# A nanobody against a Lapillicoccus DUF1795 domain-containing protein

The surface this nanobody covers is a patchwork of strands and loops on a DUF1795 domain-containing protein from Lapillicoccus. It includes a long loop rich in proline, glycine and glutamate, flanked by largely nonpolar patches.

Target sequence: MPTPVSFPSDLFPGPPSVHVVLPDGWAPVVVPGTVLAAGRLPGEDEPAGPVPTVEVRVETGEPGLDVAAPLAELRGSVAQRPGGVASDPFRASLGDLELVGTDLSWVEDGLGTVLQVHLLHVLPALVPGGPTRLVRLTGTCGGPRVREEYDALREVLSTATVTPWAAS

Starting nanobody: QVQLQESGGGLVQPGGSLRLSCAASGSNFSNLFMGWYRQVPGKERELVATISNGGSTDFADSARGRFTISRGNAKNTVYLQMNNLKPEDTAVYYCWSIDLSRFGTLTWGQGTQVTVSS

In silico complex, binder last:
């Protein structure tokens, strides 16, 4: 007997909906591998160097994936970079969504200090044995104004909402 | 590291047209978000036009309807087509890029002079 298989479905769910509110002076950009991305346009007297950007990625995960594993992998990855530091994990809330975050910083050749804020959440499988979905929000800034720009990144990321796909 | 080379500036009469070019090298062109600023001496600089790496465009009010911006992927070049030029368009035009593959790194070109005069 043939068995129909569909996408989207409970075993092969669609992507979550993601919304972010961009402040004046920011523009959306298309970055392959992201579900959305944006960056701040240059200011009129801005020196060369990094401008702040945000990205949202959604990755398919193994059944039963716990956020601790991708968080540990992420925090460990920075040790190989010059001056790499990972913050202690912290919690963040976006509406009803609970995320775990870490800040990574390192020295990037030609750019100086780069800082990334990462917020992670695992959407559970809709049915037993189905895939999980790792949602990763990332803000990136760098250069001599990195501390000032970090607060702006956190403000933009705080506007995010993520709504899991649901069968109609 | 991205390097930008502007060209196409010059002297033109009111009502005329010019096409500015900004050739990019040192990174994959498909990762570059690009645009143009201009500066009249003694005035603040103003954003003129942007073009995303995916081809989406936006314009300042002063340019909308008269200017277009486009990407020439075969030549790794962004073009600013300026039509119906007016004396107030006289400025140094600066190309810029944001390299999405290098943590959003901003690079400026050296500028090209556009002069609109009788």

Residues are numbered sequentially along each chain, not by an antibody scheme. The binder's CDR3 supplies most contacts, helped by CDR1, CDR2 and the framework. Every structure and outcome here is computed, and none is measured. Each mutation is made in the binder and compared with the parent sequence, the best design up to that point.

## Trial 1: N53E

N53E lowers the predicted affinity. In CDR2, N53 hydrogen-bonds to the backbone of target V30, whereas glutamate only grazes the target from V29 to P32. Binder L100 also loses target V29. A longer, charged side chain seems a poor substitute for the amide beside this nonpolar stretch.

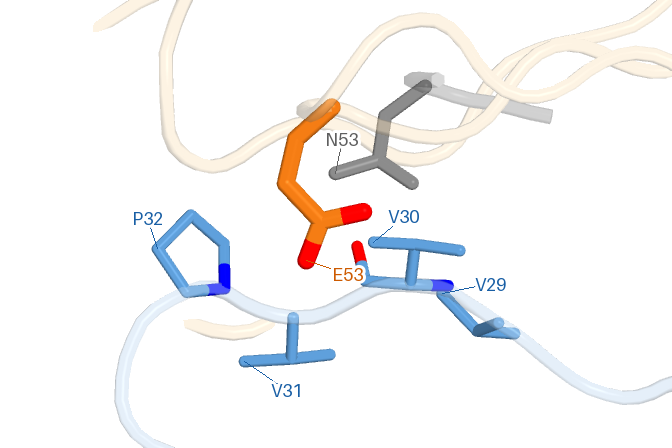
N53E beside target V29, V30, V31 and P32, with the old side chain gray, the new one orange and target residues blue. Dashes in these pictures mark polar contacts in a single prediction; a bond that most other predictions lack is treated as absent in the text.

## Trial 2: F33R

The F33R variant is predicted to bind about as tightly as the parent sequence. F33, in CDR1, rests against target A27, V29 and L41, while arginine keeps only V29. The wider aromatic contact appears dispensable, but the mutation offers no gain and is not kept.

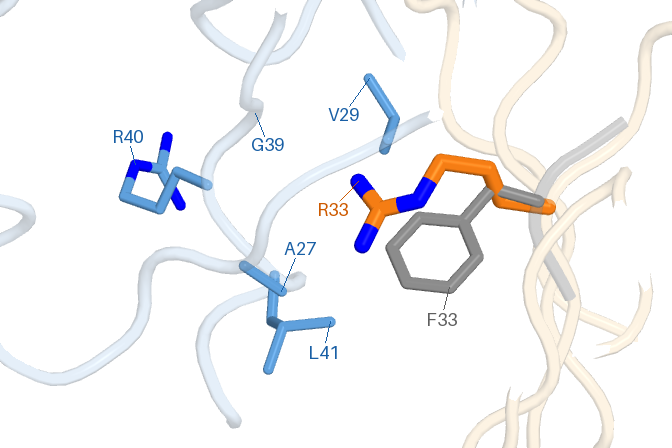
F33R with target A27, V29, G39, R40 and L41.

## Trial 3: G104Q

With G104Q, predicted binding moves downward. G104, in CDR3, forms a backbone-to-backbone hydrogen bond with target V51. Glutamine preserves it and reaches target T53, but binder R102 loses its salt bridge to target E108. Accommodating a long side chain may disturb the neighboring part of CDR3.

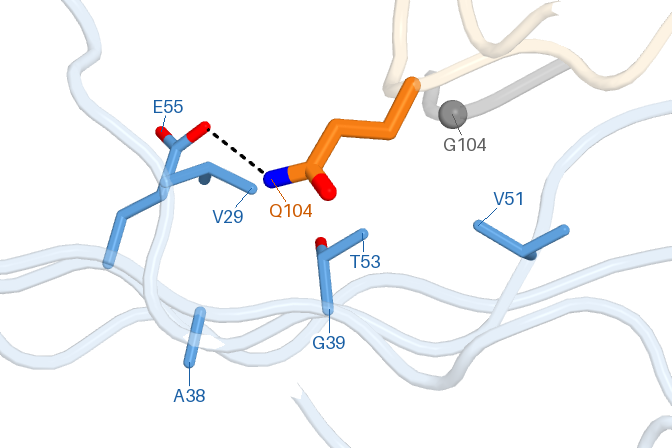
G104Q among target V29, A38, G39, V51, T53 and E55.

## Trial 4: G104L

G104L brings a large drop in predicted affinity. The variant cannot be placed reliably on the target, so its contacts are unknown. Glycine brings this backbone close to target V51, and a bulky, branched leucine plausibly has no room there.

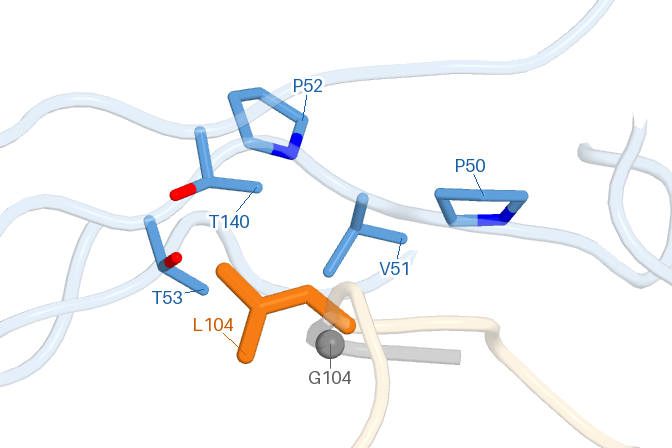
G104L laid onto the earlier design's pose, near target P50, V51, P52, T53 and T140.

## Trial 5: L106W

The L106W variant is expected to bind far less tightly than the parent sequence. CDR3 residue L106 nestles against target P42, E46 and V51, and its backbone hydrogen-bonds to that of target G49. Tryptophan yields no dependable model of the complex, perhaps because its indole is too large for this niche.

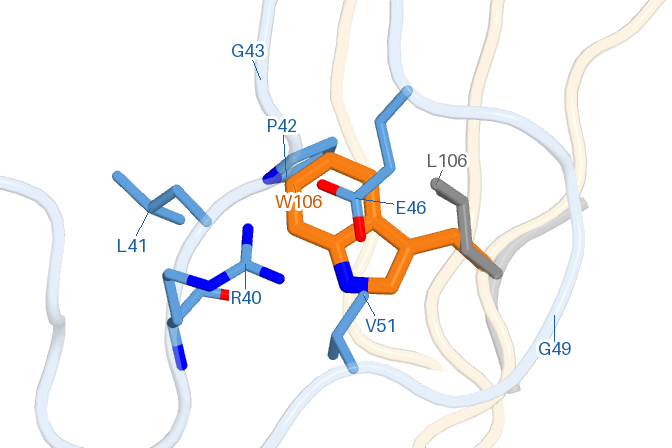
L106W superimposed on the earlier pose, with target R40, L41, P42, G43, E46, G49 and V51.

## Trial 6: W96F

For W96F, the computed direction is toward weaker binding. Both aromatic side chains touch target P42 from the base of CDR3, but with phenylalanine, binder I98 loses its own contact with that proline. The larger ring may help organize the nonpolar cluster around P42.

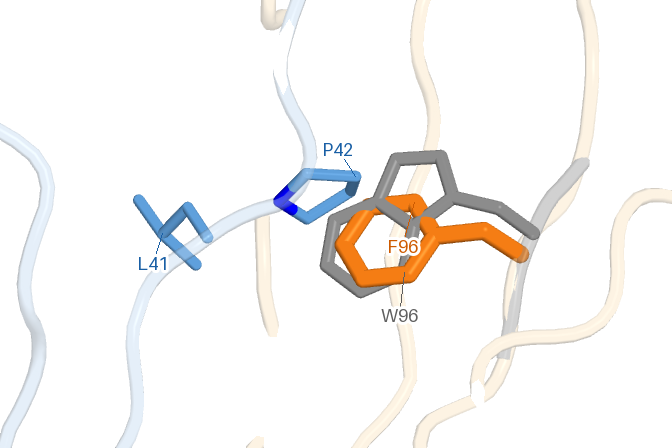
W96F next to target L41 and P42.

## Trial 7: F103W

Predicted affinity falls sharply with F103W. F103, in CDR3, occupies a pocket lined by target W106, E108, L111, V114 and T140. Tryptophan gives up L111 and V114 and touches target R81 instead, while the salt bridge from binder R102 to target E108 disappears. The bigger ring apparently cannot settle against the pocket's aliphatic side.

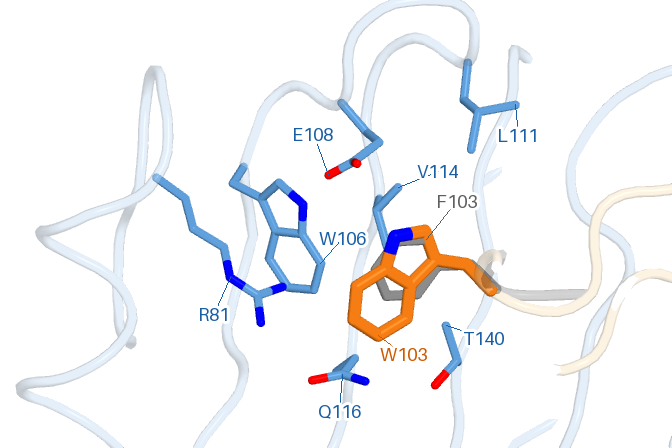
F103W amid target R81, W106, E108, L111, V114, Q116 and T140.

## Trial 8: G104A

The G104A variant is predicted to bind more tightly, and it becomes the parent sequence. Alanine retains the backbone hydrogen bond to target V51 and adds packing against V51 and T53. Binder N53 also gains packing against target V30. A methyl group seems to fill a space too small for glutamine or leucine, and may also steady the loop.

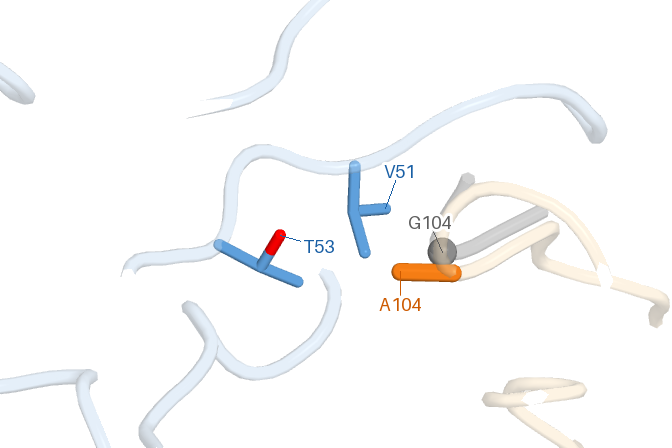
G104A against target V51 and T53.

## Trial 9: R102G

R102G leaves predicted binding essentially level. In the current parent, this CDR3 arginine hydrogen-bonds to the backbone of target D109 and leans on target L111, whereas glycine makes no lasting contact. Those interactions evidently add little overall, possibly because ordering a flexible side chain has its own cost. R102 stays.

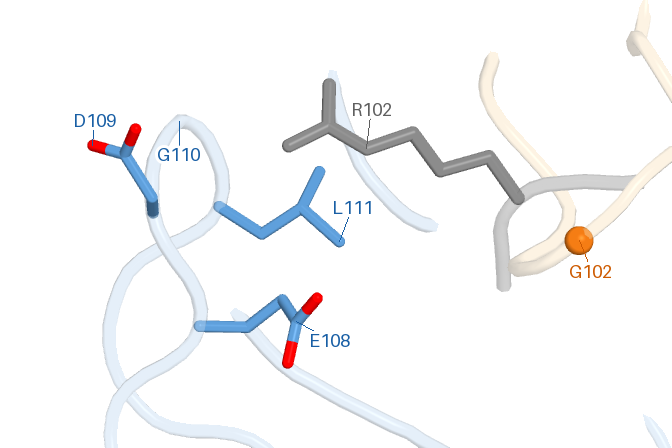
R102G near target E108, D109, G110 and L111.

## Trial 10: N53L

Modelled affinity declines with N53L. Asparagine both touches target V30 and hydrogen-bonds to its backbone, while leucine merely brushes V29 and V30. Binder Y37 also loses target E44. Leucine and glutamate both lack a side-chain hydrogen-bond donor, which suggests that the amide matters more here than nonpolar surface.

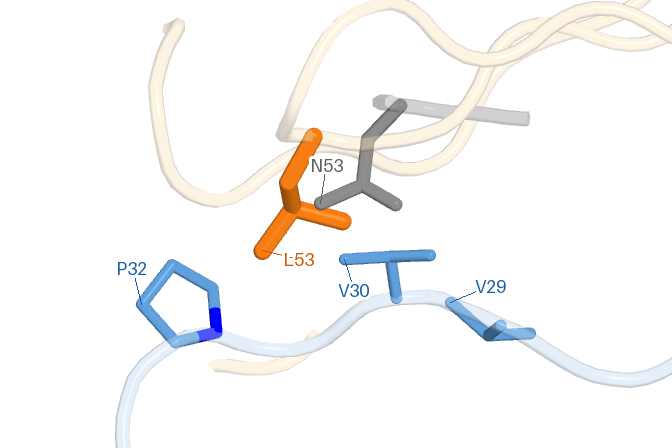
N53L alongside target V29, V30 and P32.

## Trial 11: L106I

The L106I variant is predicted to bind much more weakly than the parent sequence. Isoleucine keeps leucine's contacts with target P42, E46 and V51, along with the backbone bond to G49. Elsewhere, binder T105 gains target P50, and framework Y37 loses its packing against target P42 and E44. Branching nearer the backbone may shift the fit, though these changes do not fully explain so large a loss.

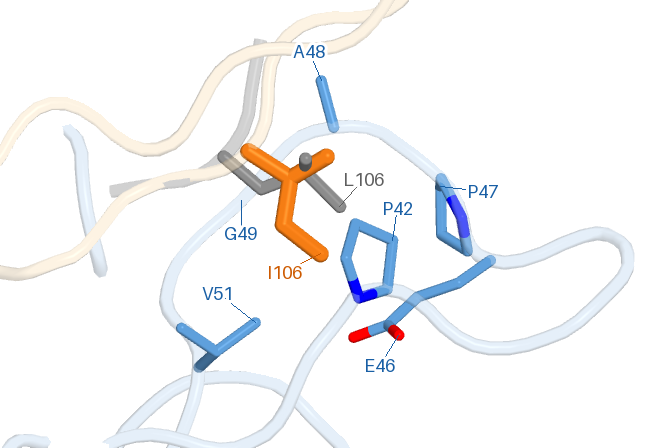
L106I with target P42, E46, P47, A48, G49 and V51.

## Trial 12: L106N

L106N sends predicted binding steeply downward. No trustworthy bound arrangement emerges. Asparagine resembles leucine in outline but is polar, and probably cannot replace its packing against target P42 and V51. Taken with tryptophan and isoleucine, it suggests that this niche selects for both shape and hydrophobicity.

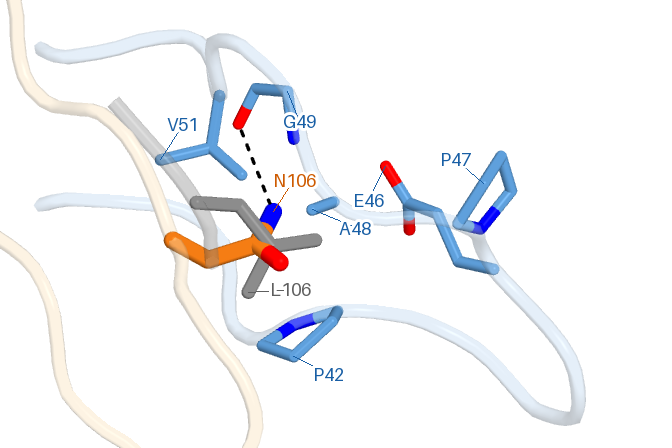
L106N placed on the earlier pose, among target P42, E46, P47, A48, G49 and V51.

## Trial 13: F103I

F103I raises the predicted affinity and joins G104A in the parent sequence. Isoleucine touches the same target residues as phenylalanine: W106, E108, L111, V114 and T140. Binder N53 loses its packing against target V30. The contacts alone do not explain the gain, although a compact, β-branched side chain may sit more comfortably in the pocket.

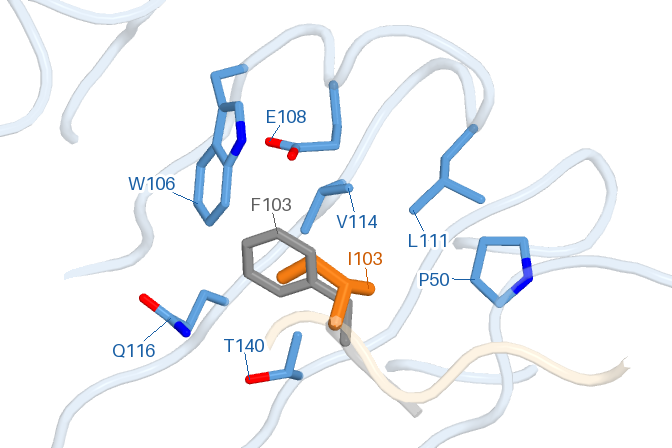
F103I surrounded by target P50, W106, E108, L111, V114, Q116 and T140.

## Trial 14: T105L

The T105L variant and the parent sequence are expected to bind about equally. This CDR3 position keeps its contact with target L111 and trades target G49 for P50. The exchange appears even, and threonine is retained.

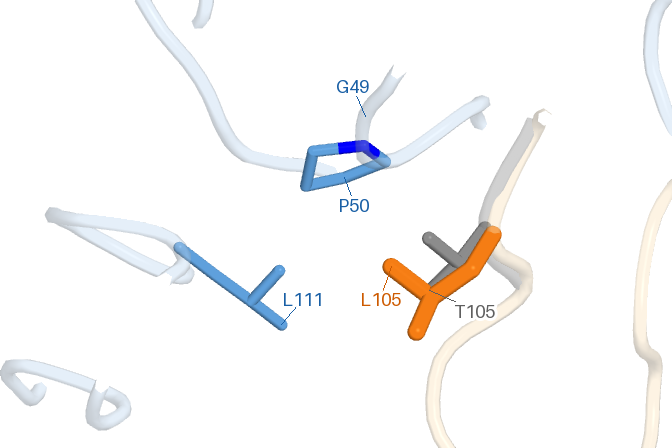
T105L beside target G49, P50 and L111.

## Trial 15: L100P

With L100P, predicted binding turns strongly downward. L100 lies against target V29, but the proline variant has no reliable placement. Proline restricts the backbone and removes its amide hydrogen, so the loss may reflect a distorted CDR3 as well as the missing leucine.

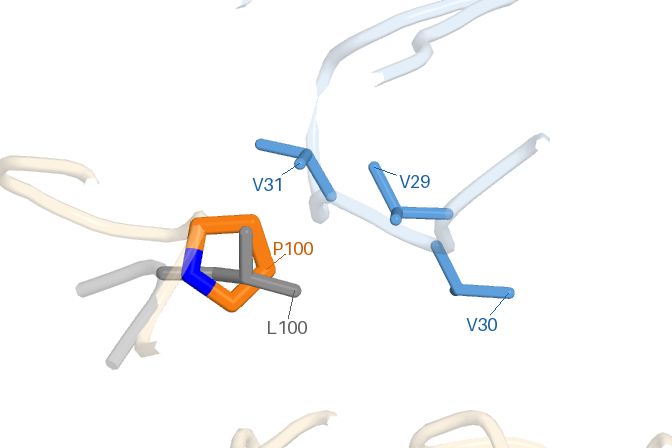
L100P overlaid on the earlier pose, near target V29, V30 and V31.

## Trial 16: I103L

I103L causes a large fall in predicted affinity. Leucine still touches target E108, L111 and V114 but loses W106 and T140, and binder R102 now lies near the like charge of target R81. Moving the branch by one carbon seems to leave part of the pocket unfilled.

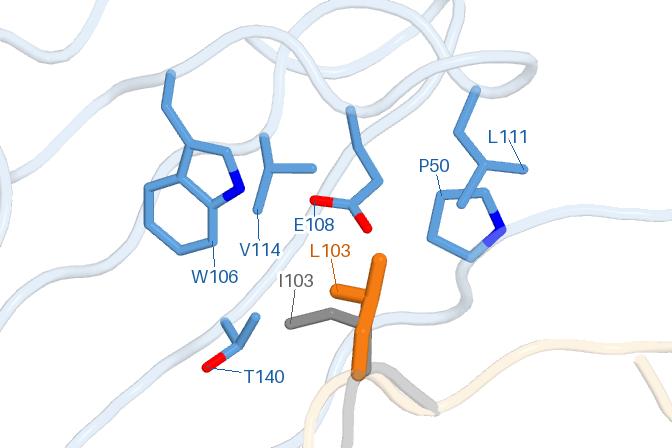
I103L with target P50, W106, E108, L111, V114 and T140.

## What the target asks of a binder

The best design carries F103I/G104A. It is predicted to bind far better than the starting nanobody, with a confidently modelled interface.

Final nanobody: QVQLQESGGGLVQPGGSLRLSCAASGSNFSNLFMGWYRQVPGKERELVATISNGGSTDFADSARGRFTISRGNAKNTVYLQMNNLKPEDTAVYYCWSIDLSRIATLTWGQGTQVTVSS

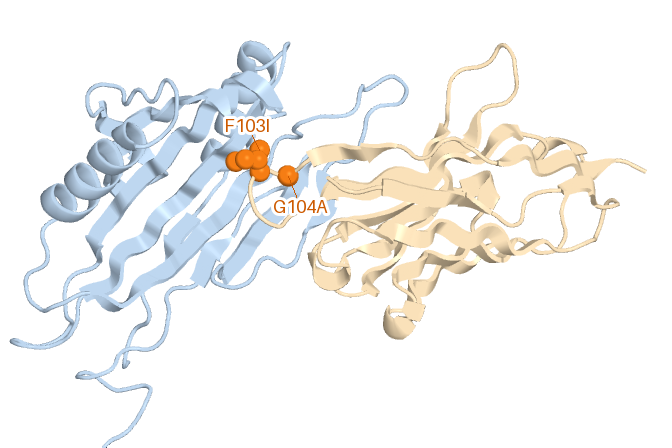
The final complex, with the target pale blue, the binder pale orange and the side chains that differ from the start as orange spheres.

The predictions favor a closely fitted CDR3 whose backbone pairs with target G49 and V51. Binder position 103 does best with isoleucine, spanning the pocket from target W106 and T140 to L111 and V114. Phenylalanine is serviceable there, while leucine and tryptophan fare badly. Position 104 prefers alanine's small methyl group, and position 106 prefers leucine to every alternative tried.

Around this core, the predictions favor tryptophan at binder 96 against target P42, asparagine at 53 for the backbone of target V30, and leucine over proline at 100. Framework Y37 and W108 also grip the target's long loop, but their importance is untested. Binder positions 33, 102 and 105 each tolerate the one substitution tried.

The changes to avoid are long or bulky side chains at 104, polarity or extra bulk at 106, and loss of the hydrogen-bond donor at 53. At 103 and 106, even swapping leucine and isoleucine carries a large predicted cost, so shape appears to matter as much as hydrophobicity.